# Recognizing a helix and its flanks on a bacterial kinase

A surface that mixes charged and hydrophobic side chains poses a double problem: a binder must cover the nonpolar groups while leaving the charges with water or a suitable partner. Here the surface belonged to a serine/threonine protein kinase from Pseudomonadota, and the binder was an antibody Fv.

Target sequence, possibly a single domain: MSDSPIYIVDLDVTLEDAPAFANSGMRWMEAMCIAIPSPGAEVAFSPVSHAPGPGIARWAKWVTEQSSNGIGAIVGRRVYNAGPQTVEVLGCPCCSAEHDADSLPWQEMISAWYSGEPGALECPSCRQWEGINQWRFLPLAWGLGNLAFGFDGLGIDDALAVALGKVLGHRMVVVFDKF

Starting Fv: VH: QVQLVQSGAEVKKPGSSVKVSCKASGYTFTFHLIHWVRQAPGQGLEWIGYIYPGSGRTEYNQKFKDKATITADESTNTAYMELSSLRSEDTAVYYCARLDLFGSYWGQGTLVTVSS VL: DIQMTQSPSTLSASVGDRVTITCSASSSVEYLHWYQQKPGKAPKLLIYTASNLQSGVPARFSGSGSGTEFTLTISSLQPDDFATYYCHQDDGGRQTFGQGTKVEVK

Modelled complex:
């Protein structure tokens, strides 16, 4: 069993609005019986603030021993990734063209993004400028966001990210943590 | 190849000001933060602040907010740090640097000596 | 702002020794880095994001830790390694350095 957390990263929320949307996402998961407040739940915005509820069965491919599992929201500007050496290709969010990552200054744009800038990167094919957090990272997804929902010990289905995205009105990406 | 080249050493009297320059080359100047870091003789590294030349946005360590002013000139790819109301405790080597999440690049340092 | 405390402040060691330096943060840190500095020179990045070895840095250097506790290890000290070492964190562009650890010849 892998115990690496899976993150659903909100690509659209601002840092200022992130606590409110964190609350909305967690309340929705409670209403769907996906997440249950655990003892010590007063530690908000933690990957262990909740335990999986009975509704998790519809949204997870596998679940480890319940005492080791956790669900929570993480508020704060953060780069979710499997390590920079795993990025081979960048996909433009506008035209879907794929580019060799070594041909673009993507690491520099992530650093600018982390400091509060858009980290805009120009697509060589369509010439549009888009913030680095909007680009697709291949073969393993990265997420750059101010809010994520963490799932420890739970093999969540992509459908959960789609559902949370609809609830919050935001684009979501599923990211596996570093191994 | 990324380079940050700083202006030369300065000797200043208390109460005066100094402006240190940092000329960047080898990358797109407006895409990266430039940080300023000081190191007093025999002491550790202290972060002063940064500028993002693409927008002009700055952030400062609270300790230096009334001491340092960081600016940038896109036309010359040069960042500046001005220190005002100099005192003897401002004697230090001042570095400009790119402090990216996955790498760093440092200027050679500028010694500012404040003595009467 | 996040406070960074290194231990020890000074360390005497001989060539071949295993050297361990620790860094404690006042709150959780995601982007912790280790630097080496020799007298009269700018700092040199060794380790980024806790455990990733920078290109060109010898394999005897390693980093570990997460959250608030981090460690730099030199597995077998070499003559070139007598220097001062700093931990450093980046919090949304705001930087904090530890006070430094001087590794000097015994």
């Amino acid at each position: 069993m892998s115990d690496s957390p899976i993150y659903i990263v909100d690509l659209d929320v601002t840092l200022e609005d992130a606590p409110a949307f964190a609350n909305s996402g967690m309340r929705w998961m409670e209403a769907m019986c996906i997440a249950i407040p655990s003892p010590g739940a007063e530690v908000a915005f933690s990957p262990v603030s909740h335990a999986p509820g009975p509704g998790i069965a519809r949204w997870a491919k596998w679940v480890t021993e319940q005492s080791s599992n956790g669900i929570g929201a993480i508020v704060g500007r953060r780069v979710y990734n499997a390590g920079p050496q795993t990025v081979e290709v960048l996909g433009c969010p506008c035209c879907s063209a794929e580019h060799d990552a070594d041909s673009l200054p993507w690491q520099e744009m992530i650093s600018a993004w982390y400091s509060g800038e858009p980290g805009a990167l120009e697509c060589p094919s369509c010439r549009q400028w888009e913030g680095i957090n909007q680009w697709r990272f291949l073969p393993l997804a990265w997420g750059l966001g101010n809010l994520a929902f963490g799932f420890d010990g739970l093999g969540i289905d992509d459908a959960l990210a789609v559902a949370l995205g609809k609830v919050l009105g935001h684009r979501m990406v599923v990211v596996f943590d570093k191994f | 190849q990324v380079q940050l080249v700083q202006s030369g050493a300065e000797v200043k009297k208390p109460g005066s000001s100094v402006k240190v320059s940092c000329k960047a080359s080898g990358y797109t100047f407006t895409f990266h933060l430039i940080h300023w870091v000081r190191q007093a003789p025999g002491q550790g590294l202290e972060w002063i602040g940064y500028i993002y030349p693409g927008s002009g946005r700055t952030e400062y360590n609270q300790k230096f907010k009334d001491k340092a002013t960081i600016t940038a000139d896109e036309s010359t790819n040069t960042a500046y740090m001005e220190l005002s109301s100099l005192r003897s405790e401002d004697t230090a080597v001042y570095y400009c640097a790119r402090l990216d999440l996955f790498g760093s690049y440092w200027g050679q340092g500028t010694l500012v000596t404040v003595s009467s | 702002d996040i406070q960074m405390t290194q231990s020890p402040s000074t360390l005497s060691a001989s060539v071949g020794d295993r050297v361990t330096i620790t860094c404690s943060a006042s709150s959780s840190v995601e982007y912790l880095h280790w630097y080496q500095q020799k007298p009269g020179k700018a700092p040199k990045l060794l380790i980024y994001t806790a455990s990733n070895l920078q290109s060109g840095v010898p394999a005897r250097f390693s980093g570990s830790g997460s959250g608030t506790e981090f460690t730099l290890t030199i597995s077998s000290l070499q003559p070139d390694d007598f220097a001062t070492y700093y931990c450093h964190q980046d919090d949304g562009g705001r930087q904090t350095f530890g006070q430094g650890t001087k590794v000097e010849v015994k």

Every structure and binding outcome below was predicted by computation, not measured. Numbering runs sequentially along each chain and follows no antibody scheme. Binder residues are marked heavy-chain or light-chain, and all other numbered residues are the target's.

The site centred on a helix spanning Gln107 to Ser115, flanked by Glu117, Trp142 and a strand carrying Arg78 and Val79. Each round altered the current lead, initially the starting Fv.

## Round 1: heavy-chain L33F/light-chain G92D

Heavy-chain Leu33 rested against Ser115, and the backbone of light-chain Gly92 hydrogen-bonded to Tyr114. The binder with L33F/G92D was predicted to be a far weaker hit than the current lead. No reliable binding geometry emerged, so neither the added bulk nor the added charge could be singled out.

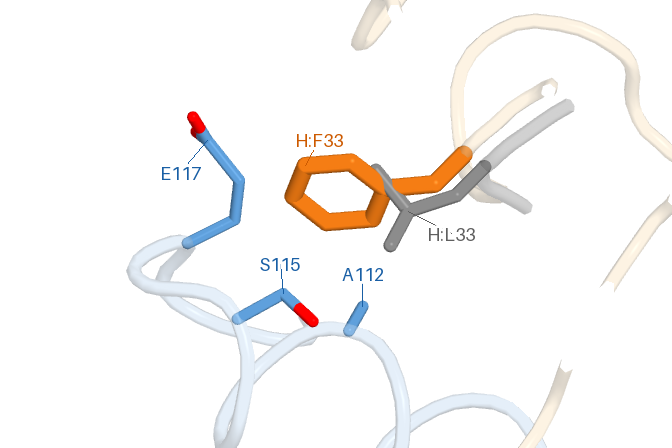
Heavy-chain L33F is shown near Ala112, Ser115 and Glu117, with the old side chain gray, the new one orange and target residues blue. Only one of the repeated predictions is pictured each time, with dashes for its possible hydrogen bonds; some don't hold up in repeat predictions, and the text doesn't count them.

## Round 2: light-chain T49V/D91T

Light-chain Thr49 had no persistent target contact, and light-chain Asp91 only grazed Tyr114. Against the target, the modelled T49V/D91T variant performed on par with the current lead, which was retained. The replacements were just as peripheral, probably explaining the tolerance.

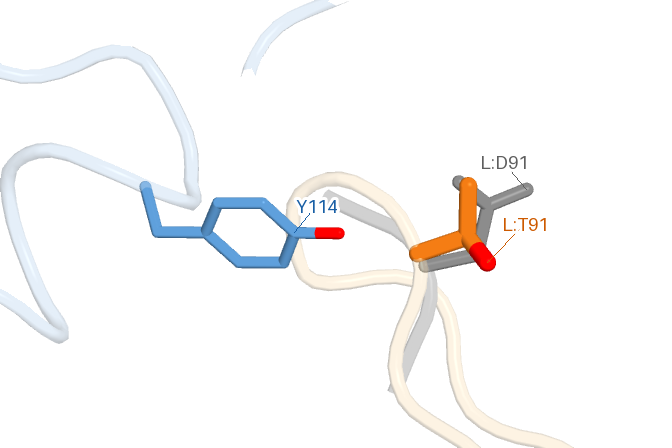
Light-chain D91T is shown beside Tyr114.

## Round 3: heavy-chain D100Q/F102D

Heavy-chain Asp100 touched Ser111, while heavy-chain Phe102 lay against Gln107, Ile110 and Trp142. The D100Q/F102D form was predicted to perform far worse than the current lead and could not be placed with confidence. A carboxylate would plausibly suit the ring's largely nonpolar surroundings poorly, although the glutamine may also have contributed.

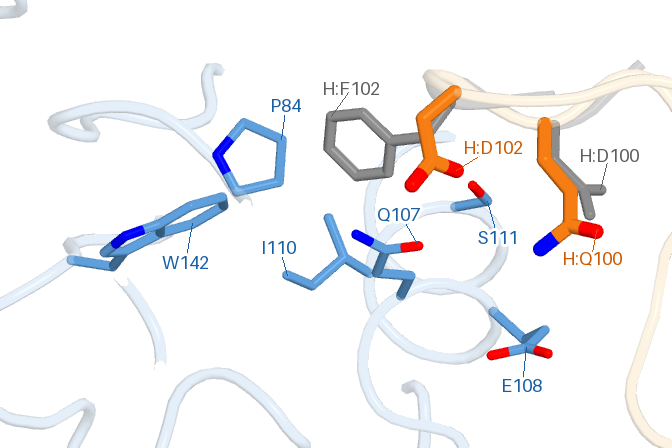
Heavy-chain D100Q/F102D is overlaid on the earlier pose, near Gln107, Ile110, Ser111 and Trp142.

## Round 4: heavy-chain L101N

Heavy-chain Leu101 leaned on Tyr114 and hydrogen-bonded through its backbone to Ser111. L101N made predicted binding far weaker, leaving no dependable model of the complex. Asparagine approaches leucine in shape but is polar, suggesting that the position needed hydrophobic surface.

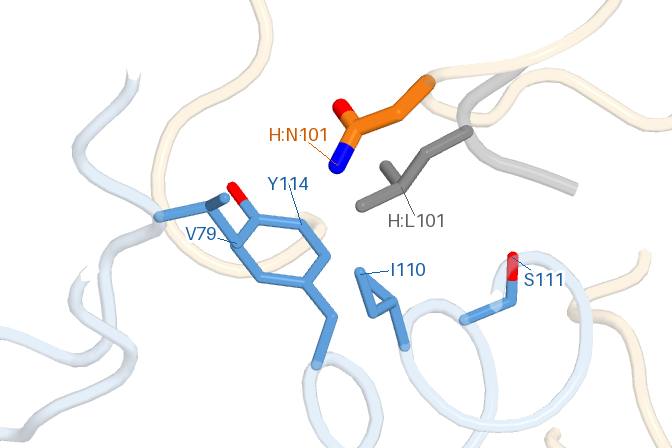
Heavy-chain L101N is shown with Val79, Ile110, Ser111 and Tyr114.

## Round 5: heavy-chain S55E/light-chain T49P

Heavy-chain Ser55 hydrogen-bonded to Glu117, whereas light-chain Thr49 lacked a regular target partner. The S55E/T49P mutant was expected to bind far less avidly than the current lead. Its placement was uncertain. The new glutamate might have repelled Glu117, or proline might have distorted CDR-L2.

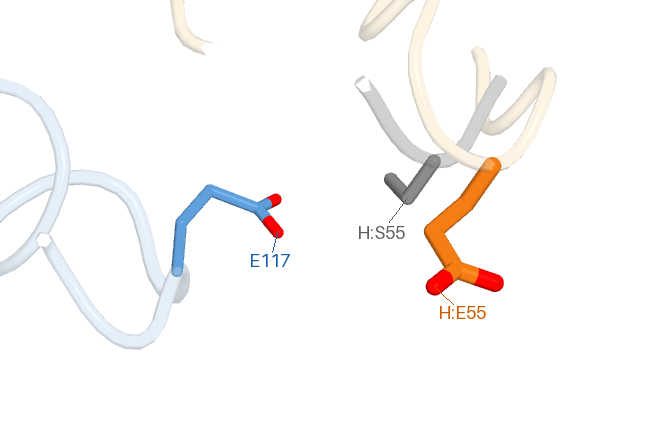
Heavy-chain S55E is shown beside Glu117.

## Round 6: heavy-chain L101V

Valine replaced heavy-chain Leu101, the partner of Ser111 and Tyr114. With L101V on the binder, computed affinity fell sharply relative to the current lead, and no convincing pose was found. Hydrophobicity alone was apparently insufficient, perhaps because valine lacked the reach.

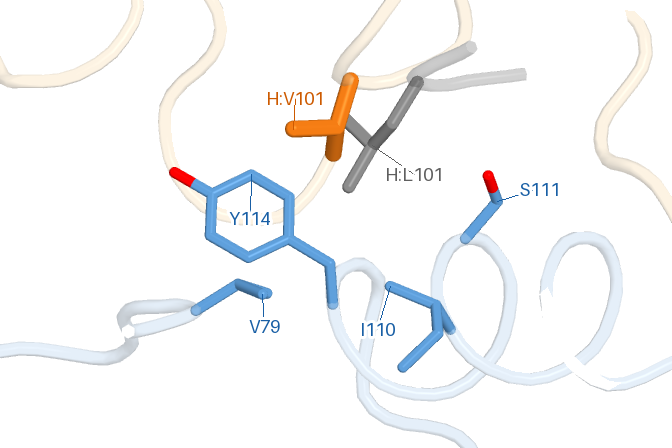
Heavy-chain L101V is shown with Val79, Ile110, Ser111 and Tyr114.

## Round 7: heavy-chain F31M/light-chain N52Q

Heavy-chain Phe31 lay on Met109, and light-chain Asn52 made no lasting target contact. The binder with F31M/N52Q was predicted to be comparable to the current lead and was not carried forward.

Methionine touched both Met109 and Trp129, while glutamine remained unengaged. Elsewhere, heavy-chain Tyr52 left Ala112, and heavy-chain Ser55 lost its bond to Glu117. A flexible hydrophobic side chain seemed able to stand in for the ring.

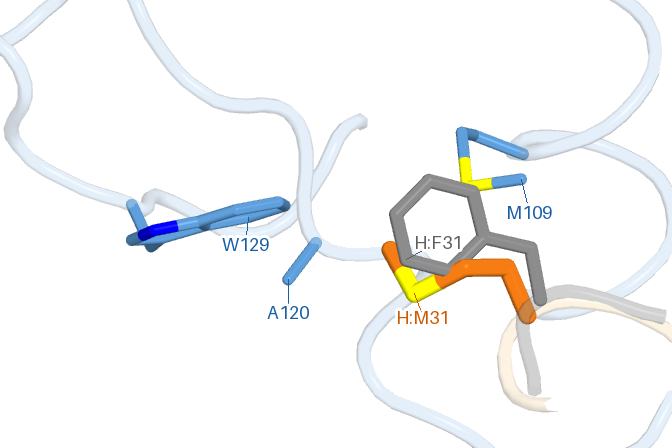
Heavy-chain F31M is shown with Met109, Ala120 and Trp129.

## Round 8: heavy-chain L101I/light-chain Y31F

Heavy-chain Leu101 and light-chain Tyr31 both touched Tyr114, and they hydrogen-bonded to Ser111 and the Val79 backbone, respectively. Against the target, the L101I/Y31F variant was predicted to match the current lead, which stayed in place.

Isoleucine kept the backbone bond and contacted Ile110, Ser111 and Tyr114. Since it branches as valine does, size seemed the likelier cause of valine's failure. Phenylalanine gave up the hydroxyl's bond but lay against Val79 and Tyr114, and light-chain Glu30 gained hydrogen bonds to both. The contacts lost in round 7 disappeared again, so gains and losses may have balanced.

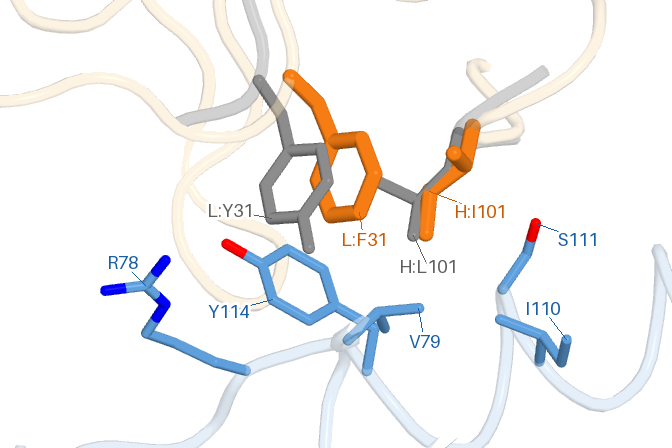
Heavy-chain L101I and light-chain Y31F are shown with Arg78, Val79, Ile110, Ser111 and Tyr114.

## Round 9: heavy-chain F102Y

This substitution added a hydroxyl to heavy-chain Phe102, which sat among Gln107, Ile110 and Trp142. In the prediction, the F102Y form performed far worse than the current lead and had no well-defined pose. The site may have offered the hydroxyl neither room nor a hydrogen-bonding partner.

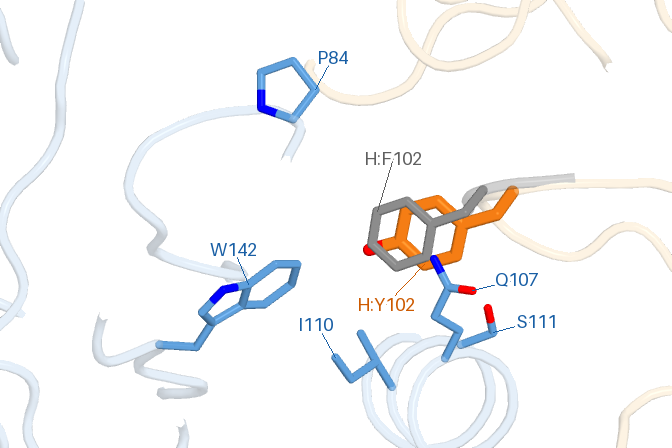
Heavy-chain F102Y is shown with Pro84, Gln107, Ile110, Ser111 and Trp142.

## Round 10: heavy-chain F102P

Proline replaced heavy-chain Phe102 and its ring against Gln107, Ile110 and Trp142. F102P made computed binding far weaker, and the geometry was unresolved. Proline may have strained the loop, but the simplest reading of all the replacements here was a need for an unsubstituted, nonpolar ring of phenylalanine's size.

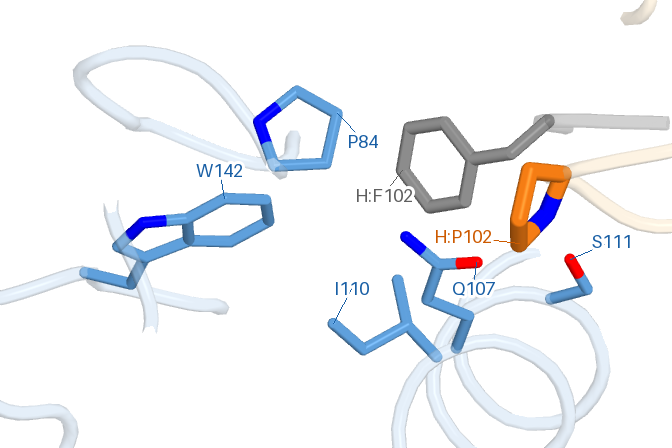
Heavy-chain F102P is overlaid on the earlier pose, near Gln107, Ile110 and Trp142.

## Round 11: heavy-chain R57K/L101S

Heavy-chain Arg57 formed a salt bridge with Glu117 and a hydrogen bond to the Ser115 backbone, while heavy-chain Leu101 engaged Ser111 and Tyr114. The R57K/L101S mutant was expected to bind far less avidly than the current lead, and its contacts could not be assigned. A small, polar serine fitted the earlier losses at that position, but lysine, which lacks arginine's spread of hydrogen-bond donors, could have shared the blame.

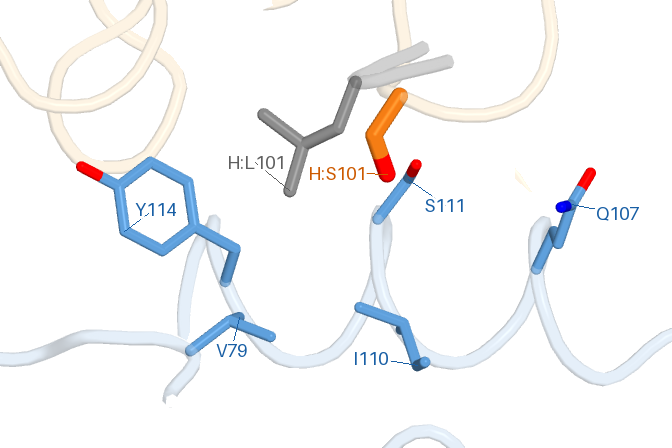
Heavy-chain L101S is overlaid on the earlier pose, near Val79, Ile110, Ser111 and Tyr114.

## Round 12: light-chain G92I

Light-chain Gly92 offered only its backbone hydrogen bond to Tyr114. With G92I on the binder, predicted affinity increased, and this variant became the current lead.

Isoleucine preserved the bond and settled against Arg77, Tyr114 and Ser115. It probably filled unused space, outweighing the loss of the bond between heavy-chain Ser55 and Glu117. The aspartate tried in round 1 would have brought a charge to the same spot.

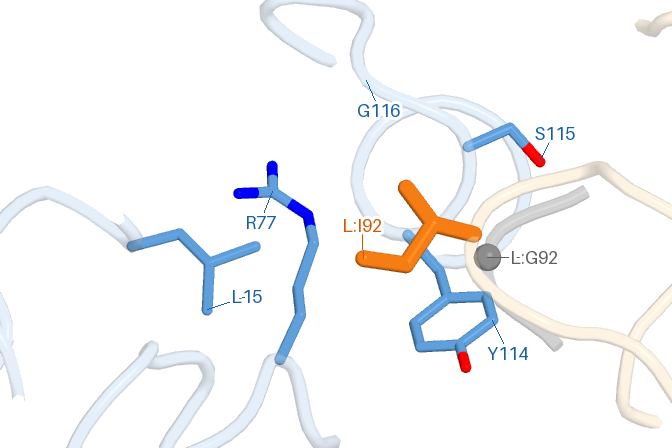
Light-chain G92I is shown with Leu15, Arg77, Tyr114, Ser115 and Gly116.

## Round 13: heavy-chain D100T/light-chain D91S

In the current lead, heavy-chain Asp100 merely brushed Ser111, as light-chain Asp91 did Tyr114. The binder with D100T/D91S was predicted to be a stronger hit, and both substitutions were kept.

Threonine now sat against Ser111, while serine remained at the margin of Tyr114. Closer packing or the removal of negative charge near an acidic helix might have helped, but the substitutions were not tested separately.

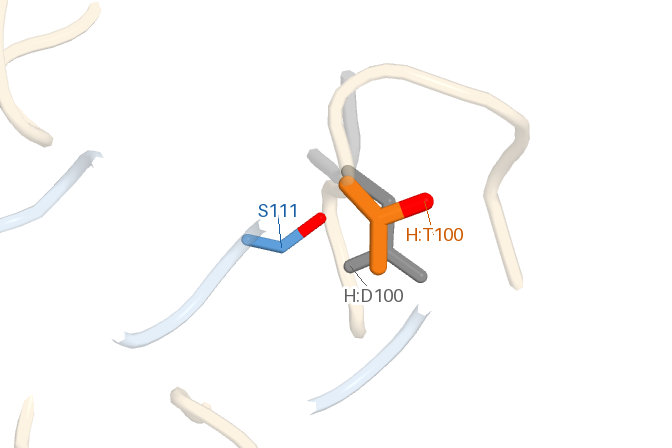
Heavy-chain D100T is shown beside Ser111.

## Round 14: heavy-chain H32N/Y50F

Heavy-chain His32 rested on Glu108, and heavy-chain Tyr50 skimmed Ser115. Against the target, the modelled H32N/Y50F variant performed better than the current lead and replaced it.

Asparagine kept the contact with Glu108 and added a hydrogen bond, whereas phenylalanine had no stable target contact. Glu108 also gained a salt bridge from heavy-chain Arg98 and packing from heavy-chain Phe31, and heavy-chain Arg57 reached Gly116. Fuller pairing of the Glu108 carboxylate was a plausible cause, though the credit belonged to the substitutions jointly.

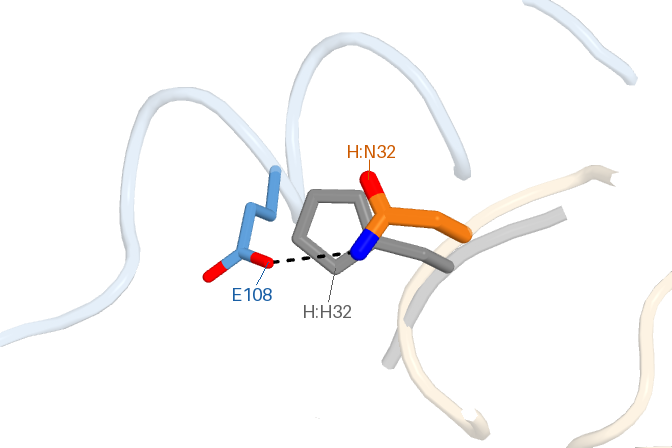
Heavy-chain H32N is shown beside Glu108.

## Round 15: heavy-chain Y27H/Y52H

Heavy-chain Tyr27 lightly touched Glu108, and heavy-chain Tyr52 covered Ala112 and Glu117. The Y27H/Y52H form was predicted to perform worse than the current lead.

Heavy-chain His27 made no consistent contact, and heavy-chain His52 retained only Glu117. Heavy-chain Thr28 gained a hydrogen bond to Glu108 and heavy-chain Thr100 regained Ser111, but heavy-chain Asn32 lost its bond to Glu108, and heavy-chain Phe31 left Pro105 and Glu108. The smaller rings may together have loosened the fit along the helix.

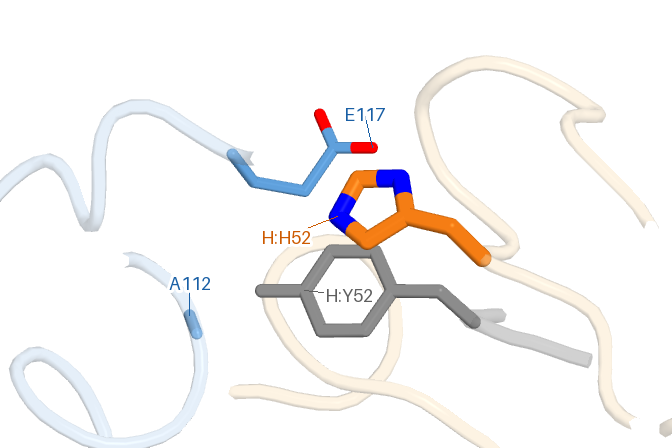
Heavy-chain Y52H is shown with Ala112 and Glu117.

## Round 16: heavy-chain R57T/light-chain E30F

Heavy-chain Arg57 formed a salt bridge with Glu117 and also engaged Ser115 and Gly116, while light-chain Glu30 paired with Arg78. R57T/E30F made predicted binding far weaker than that of the current lead.

Threonine managed only a hydrogen bond to Glu117, and phenylalanine lay against Arg78 without balancing its charge. The bridge from heavy-chain Arg98 to Glu108 also vanished. The combined loss of ion pairs probably explained the drop.

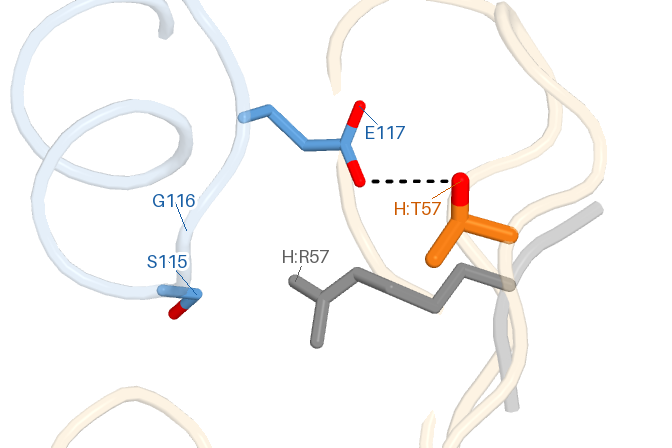
Heavy-chain R57T is shown with Ser115, Gly116 and Glu117.

## The resulting design

The best design came from round 14 and carried heavy-chain H32N/Y50F/D100T and light-chain D91S/G92I. It was predicted to bind far better than the starting Fv, through a confidently modelled interface.

Final Fv: VH: QVQLVQSGAEVKKPGSSVKVSCKASGYTFTFNLIHWVRQAPGQGLEWIGFIYPGSGRTEYNQKFKDKATITADESTNTAYMELSSLRSEDTAVYYCARLTLFGSYWGQGTLVTVSS VL: DIQMTQSPSTLSASVGDRVTITCSASSSVEYLHWYQQKPGKAPKLLIYTASNLQSGVPARFSGSGSGTEFTLTISSLQPDDFATYYCHQDSIGRQTFGQGTKVEVK

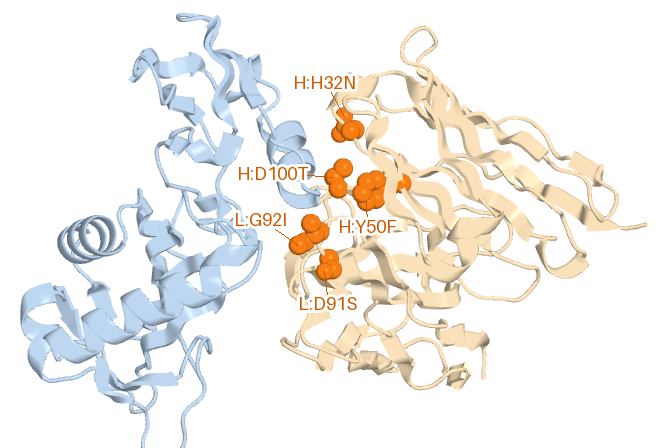
The whole final complex is shown with the target pale blue, the binder pale orange and the substituted side chains as orange spheres.

## What this target asked of a binder

The predictions favored a closely fitted hydrophobic centre: heavy-chain Phe102 against Ile110 and Trp142, and heavy-chain Leu101 against Tyr114. Even tyrosine was disfavored in place of the former. At the latter, isoleucine was tolerated alongside light-chain Y31F, but variants with shorter or polar side chains fared poorly. Light-chain Tyr31 and Asp90 also surrounded Tyr114, and isoleucine at light-chain position 92 gave the only gain traced to a single substitution.

Around this centre, the predictions favored complementary polar groups: heavy-chain Arg57 for Glu117, light-chain Glu30 for Arg78, and heavy-chain Asn32 and Arg98 for Glu108. The best-ranked designs also kept large packing residues at heavy-chain positions 31 and 52, with small neutral ones at heavy-chain 100 and light-chain 91. On the less direct evidence of paired substitutions, the changes to avoid were breaking the salt bridges and placing new carboxylates beside Glu117 or within the hydrophobic centre.